Substitutions in a nanobody against a Nocardia monooxygenase

The target is a putative quinol monooxygenase from Nocardia, and the binder is a nanobody of 121 residues. Structures and outcomes alike are computed from modelled complexes of the two proteins; none is measured.

Target sequence: MSGIHHGPGSIHCLQAPHPVFGSRRDGIGEDRTFDEGVSVPYAVIARYRVAPEDTAVVRAALEKMRTHTLREPGNLLYILHTDPADPAIFTIYEQYADESGFEAHKNTPHFAEHILGTIFPRLTERVVSFGSVLD
Starting binder sequence: QVQLVESGGGSVQAGGSLRLSCAASGVTSAIDLMGWFRQAPGKQREFVAAIWVGSGNTYYADSVKGRFTITRDNAKNTMYLQMDSLKPEDTAVYYCNAALYSPKSSNNDYWGQGTQVTVSS

Residues are numbered sequentially along each chain, not by an antibody scheme. The site on the target combines a helical face (Glu103, Lys106, Asn107, Phe111, Ala112, Leu116), a greasy patch around Phe120, Pro121 and Leu123, and a strand from Arg126 to Phe130. In the starting model, binder Asp32 in CDR1 forms a salt bridge with target Lys106 but also sits near the like-charged Glu103. Binder Trp52 and Tyr59 in CDR2 cover the helix, while Tyr101 and Asn108 in CDR3 reach the strand. Framework residues Phe37 and Phe47 rest on the greasy patch and the nearby helix end.

Each candidate below changes the best design so far.

1. What happens with glutamate in place of Asp32 in CDR1 and leucine in place of Asp109 in CDR3? Prediction: the pair is beneficial, and this candidate becomes the best design so far. Asp109 makes only marginal contact with target Arg126, whereas Leu109 lies against Phe120, Leu123 and Arg126. Residue 32 exchanges its salt bridge with Lys106 for one with Arg126 as the whole pose shifts. A greasy side chain plausibly suits the patch at 109, but the two effects are not separated.

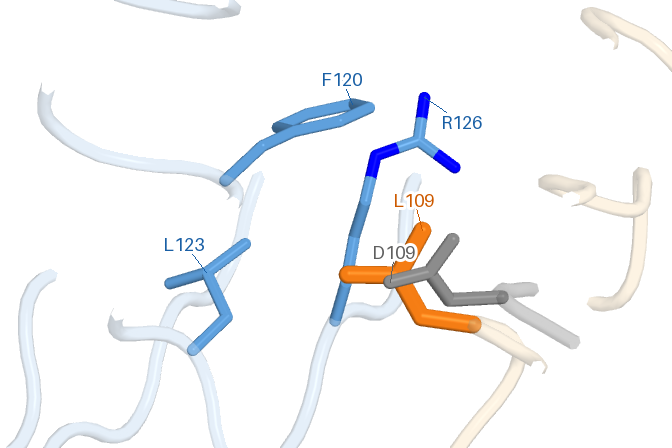
Leucine in place of Asp109, with target Phe120, Leu123 and Arg126; the old side chain is gray, the new one orange and the target's residues blue. In every panel, a dashed line is a polar contact in that particular model; only those that persist from model to model count as bonds in the text.

2. How does the best design so far respond to tryptophan in place of Glu32 in CDR1 and histidine in place of Asn57 in CDR2? Prediction: this candidate is a poorer predicted binder and is set aside. Trp32 gains contact with target Lys106 and Phe111 but gives up the salt bridge with Arg126, and His57 has a weaker hold on Asn107 than Asn57 had. Binder Leu33, Trp52 and Tyr101 pick up new contacts, evidently without compensating. Losing the negative charge at 32 may matter, though His57 could share the blame.

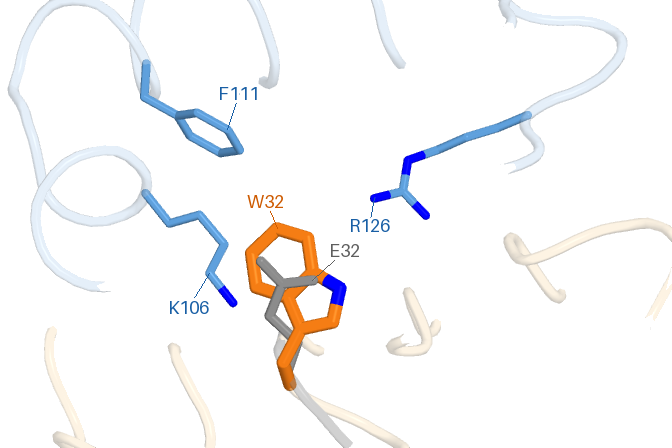
Tryptophan in place of Glu32, with target Lys106, Phe111 and Arg126; the old binder is laid onto the new pose.

3. Is asparagine a good replacement for Pro103 in CDR3? Prediction: yes, the substitution is beneficial and is carried forward. The visible change is small: Pro103 grazes target Val128 and Ser129, and Asn103 grazes these plus Phe130. Asparagine's side chain can hydrogen-bond where proline's cannot, but no such bond appears in this model, so the contacts leave the gain largely unexplained.

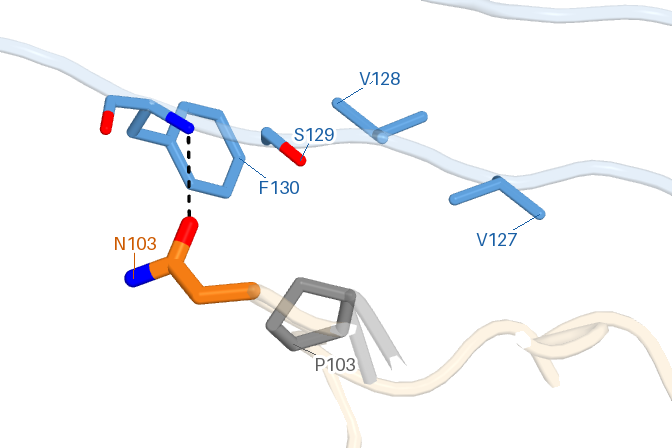
Asparagine in place of Pro103, with target Val127, Val128, Ser129 and Phe130.

4. Can the small Ala50 of CDR2 give way to leucine? Prediction: the substitution is strongly deleterious, and Ala50 stays. Leu50 makes fuller contact with target Leu116 than alanine's light touch, yet binder Asn108 loses its packing against Arg126. The likeliest reason is size: the added bulk may disturb the fit elsewhere by more than the new greasy contact repays.

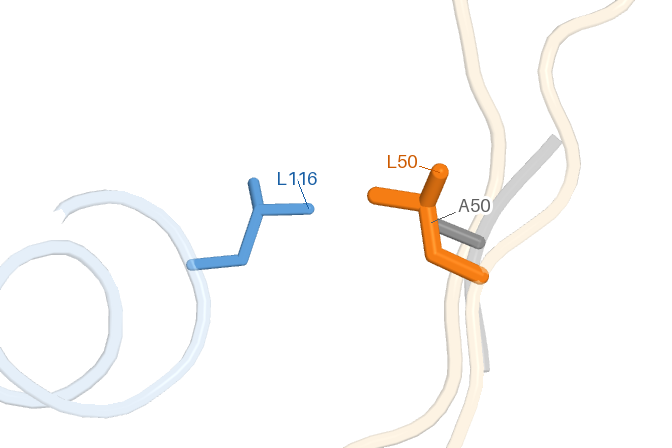
Leucine in place of Ala50, with target Leu116.

5. What if three positions change together: aspartate in place of Glu32 (CDR1), arginine in place of Trp52 (CDR2) and aspartate in place of Tyr101 (CDR3)? Prediction: the trio is beneficial and becomes the best design so far. Asp32 keeps a salt bridge with target Lys106 but loses the one with Arg126, and again sits near Glu103. Trp52 had lain on Lys106 and Phe111; the side chain of Arg52 hydrogen-bonds to the backbone of Lys106 and to Asn107, despite the like charge of Lys106. Asp101 gives up Tyr101's contact with Phe130 and lies near Glu103, an apparent cost. Arginine's new polar contacts may help, but no single substitution can be credited.

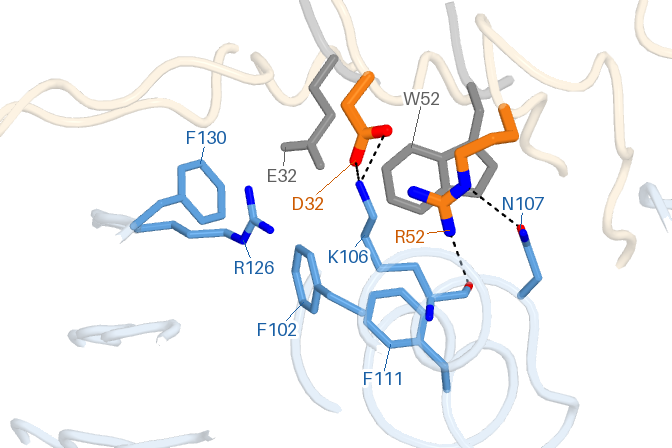
Arginine in place of Trp52 and aspartate in place of Glu32, with target residues including Glu103's neighbours Phe102 and Lys106, and Asn107, Phe111, Arg126 and Phe130.

6. Does threonine in place of Leu100, in CDR3, change the picture? Prediction: it gives a better predicted binder, and Thr100 is carried forward. Leu100 had only a slight contact with target Arg126; at Thr100 the binder's backbone hydrogen-bonds to that residue. Next door, Asp101 moves from an unfavorable position near Glu103 to salt bridges with Lys106 and Arg126. The gain may therefore come largely through better charge pairing by the neighbor, rather than from the threonine side chain itself.

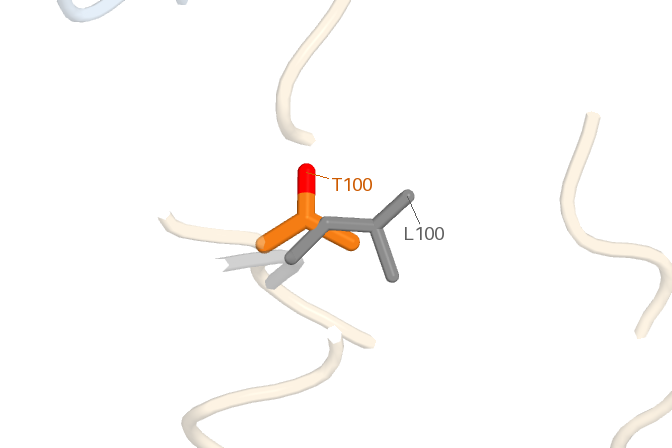
Threonine in place of Leu100; no target residue is close enough to be drawn.

7. Can glutamine, similar in polarity but uncharged, stand in for Asp32? Prediction: the substitution is deleterious, and Asp32 stays. The aspartate's salt bridge with target Lys106 disappears, leaving Gln32 with a faint contact there. Relief from nearby Glu103 does not make up for it, which suggests that the negative charge itself is useful.

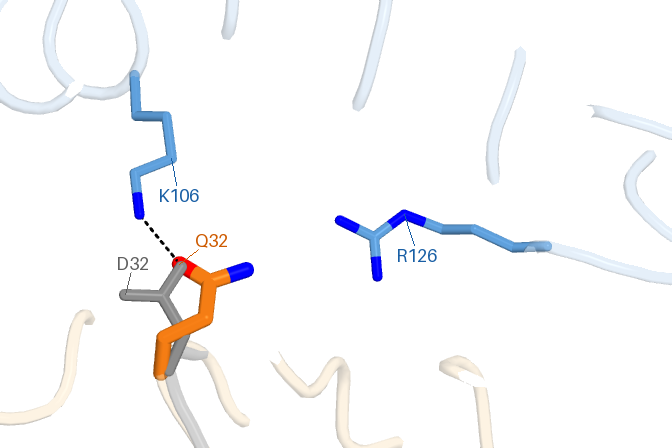
Glutamine in place of Asp32, with target Lys106 and Arg126.

8. Would glutamate in place of Leu109 profit from the nearby positive charge of Arg126? Prediction: no, this candidate is a far poorer predicted binder, and Leu109 remains. Leu109 lies against target Phe120, Leu123 and Arg126. With Glu109 the model settles on no trustworthy arrangement, so its new contacts cannot be read. A charged side chain probably fits poorly beside Phe120 and Leu123.

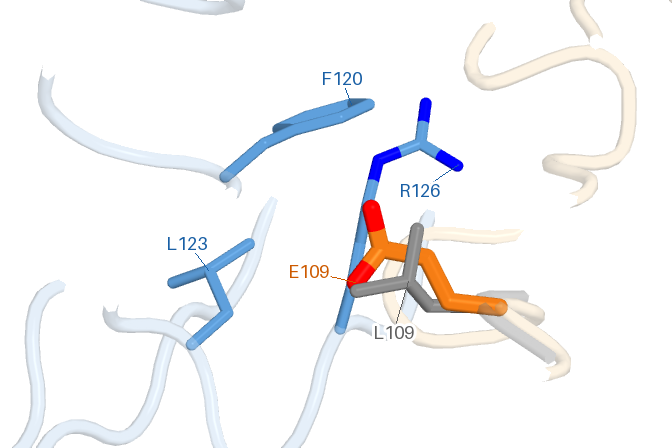
Glutamate in place of Leu109, with target Phe120, Leu123 and Arg126; the variant is laid onto the earlier design's pose.

9. How do lysine in place of Tyr59 (CDR2) and leucine in place of Asn108 (CDR3) fare together? Prediction: the pair is strongly deleterious, and the best design so far is unchanged. Lys59 still bonds to target Asn107, now at its backbone, and touches Ala112, but loses Leu116. Leu108 retains the backbone links to Arg126 and the packing along the strand, but not the side-chain hydrogen bond to the backbone of Val128. Leucine cannot make that bond, a plausible part of the loss; the share due to Lys59 is unknown.

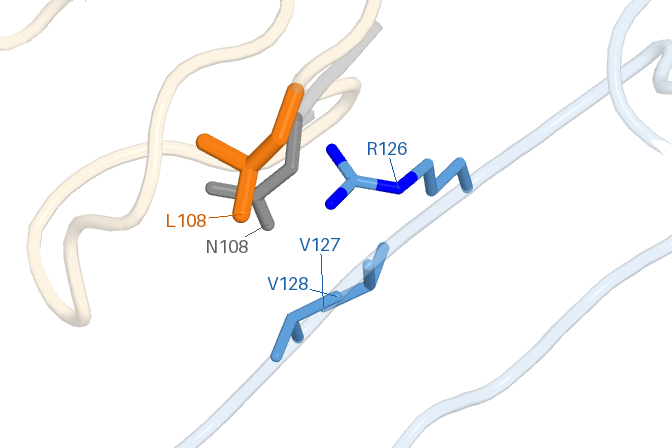
Leucine in place of Asn108, with target Arg126, Val127 and Val128.

10. What do two modest CDR3 changes do, aspartate in place of Asn97 and threonine in place of Ser102? Prediction: together they are strongly deleterious, and neither is kept. Yet the listed contacts hardly move: residue 97 still brushes target Phe120, and residue 102 still brushes Val128 and Phe130. The contacts do not explain the result.

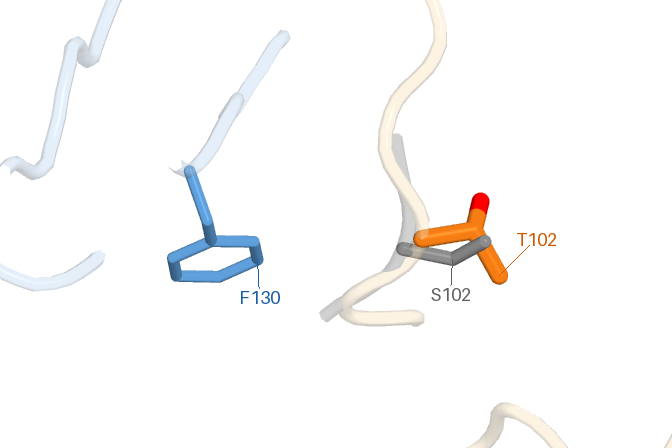
Threonine in place of Ser102, with target Phe130.

11. Is glutamate acceptable in place of Asp32 when glycine also replaces Ser55 in CDR2? Prediction: this candidate is a much poorer predicted binder, and both original residues stay. Glu32 preserves the salt bridge with target Lys106 and is no longer listed near Glu103. Gly55 loses a slight contact with Asn107, while binder Asn57 gains a hydrogen bond to that residue. So small a loss does not account for so large a drop, and which substitution causes it is unresolved.

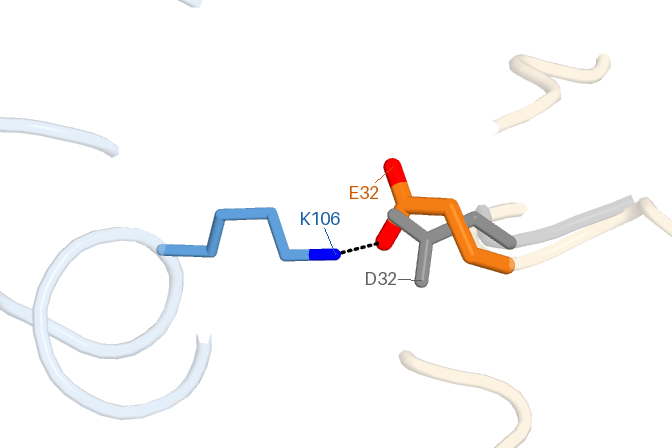
Glutamate in place of Asp32, with target Lys106.

12. Could tyrosine in place of Asp32 offer an aromatic alternative? Prediction: the substitution is strongly deleterious, and Asp32 stays. Tyr32 lies against target Lys106 and hydrogen-bonds to Arg126, and binder Arg52 gains a salt bridge with Glu103. What disappears is the salt bridge from residue 32 to Lys106. As with glutamine, removal of the negative charge is a reasonable explanation.

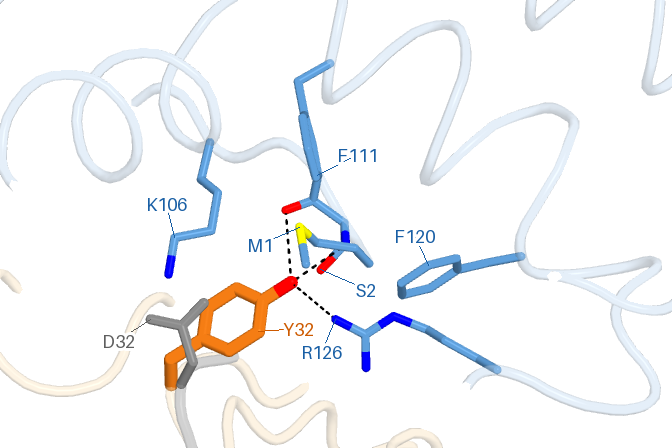
Tyrosine in place of Asp32, with target residues including Lys106, Phe111, Phe120 and Arg126; the old binder is laid onto the new pose.

13. What follows from three CDR3 substitutions: proline in place of Asn103, aspartate in place of Asn108 and glutamine in place of Leu109? Prediction: the trio is deleterious and is not carried forward. In the best design so far, the side chain of Asn103 hydrogen-bonds to the backbone of target Phe130; Pro103 has no steady contact. Asp108 keeps its hydrogen bonds but no longer packs on Val128, and Gln109 only skims the patch that Leu109 covers. Lost polar and greasy contacts could both contribute, in unknown shares.

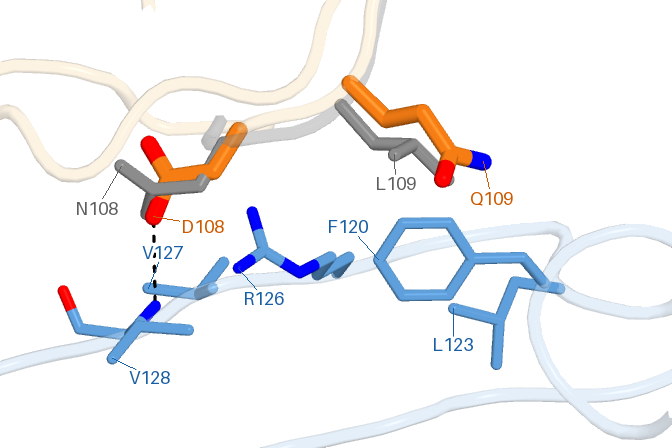
Aspartate in place of Asn108 and glutamine in place of Leu109, with target Phe120, Leu123, Arg126, Val127 and Val128.

14. Can the design accept alanine in place of Arg52, lysine in place of Ser55 (both CDR2) and glutamine in place of Asn107 (CDR3)? Prediction: the combination is strongly deleterious, and all three original residues stay. Arg52's side chain bonds to the backbone of target Lys106 and lies along that residue; Ala52 merely grazes Asn107. Contacts at 55 and 107 stay slight throughout. The short alanine's lost reach is the clearest change, though the other two may also contribute.

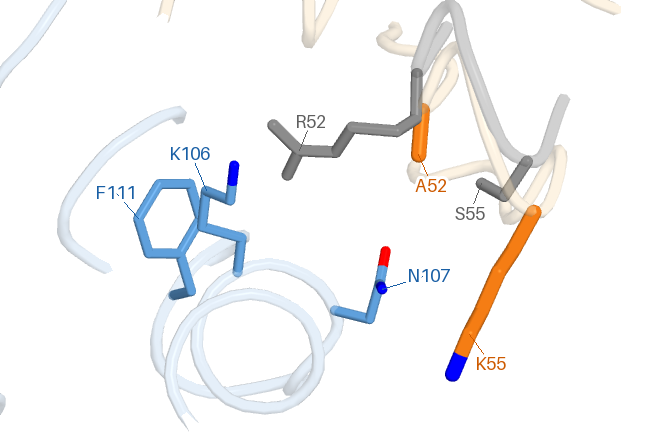
Alanine in place of Arg52 and lysine in place of Ser55, with target Lys106, Asn107 and Phe111.

15. How do valine in place of Thr100, glycine in place of Asp101 and serine in place of Asn108, all in CDR3, perform together? Prediction: the trio is deleterious, and the best design so far stands. Val100 loses the backbone hydrogen bond to target Arg126, and Gly101 loses the salt bridges with Lys106 and Arg126. Ser108 gains side-chain hydrogen bonds at Arg126 but gives up the one to the Val128 backbone, along with its packing on the strand. The missing charge at 101 is a likely contributor, not an isolated cause.

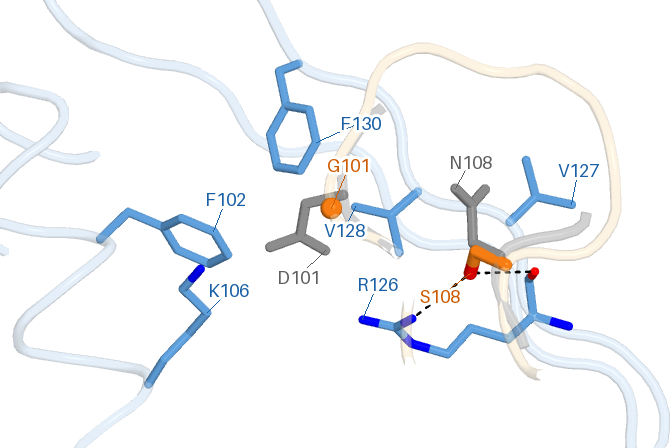
Serine in place of Asn108 and glycine in place of Asp101, with target residues including Lys106, Arg126, Val127, Val128 and Phe130.

The best design overall is the candidate from question 6. It differs from the start by Arg52, Thr100, Asp101, Asn103 and Leu109, and is predicted to be a far better binder.

Final binder sequence: QVQLVESGGGSVQAGGSLRLSCAASGVTSAIDLMGWFRQAPGKQREFVAAIRVGSGNTYYADSVKGRFTITRDNAKNTMYLQMDSLKPEDTAVYYCNAATDSNKSSNNLYWGQGTQVTVSS

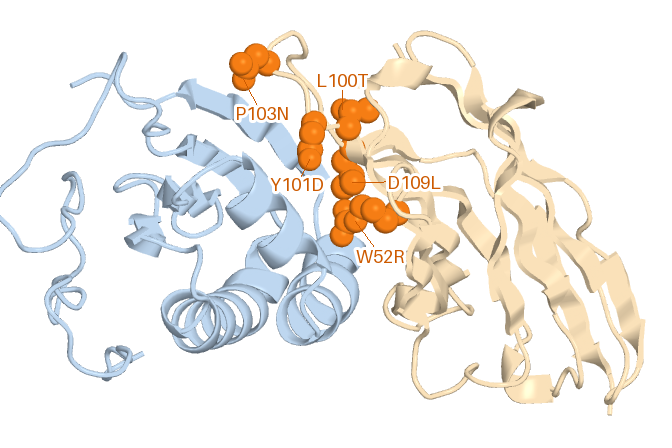
The whole final complex, with the target pale blue, the binder pale orange and the side chains that differ from the start shown as orange spheres.

What does this target want from a binder? The predictions favor a negative charge at binder position 32, facing Lys106: the uncharged glutamine and tyrosine both fail alone. Whether aspartate beats glutamate is unsettled, since glutamate was only tried alongside other changes. At 109 they favor greasy leucine against Phe120 and Leu123, and clearly disfavor glutamate. Position 50 should stay small.

Along CDR3, they favor threonine over leucine at 100 and asparagine over proline at 103, each supported by a single substitution. Aspartate at 101, placed to pair with Lys106 and Arg126, and asparagine at 108, bonded to the strand, also look worth keeping, as do arginine at 52 and tyrosine at 59 on the helix. Evidence for these four comes only from combined changes, so it is weaker. Finally, caution is sensible at 55, 97, 102 and 107: combinations touching them did badly, even where the contacts offered little warning.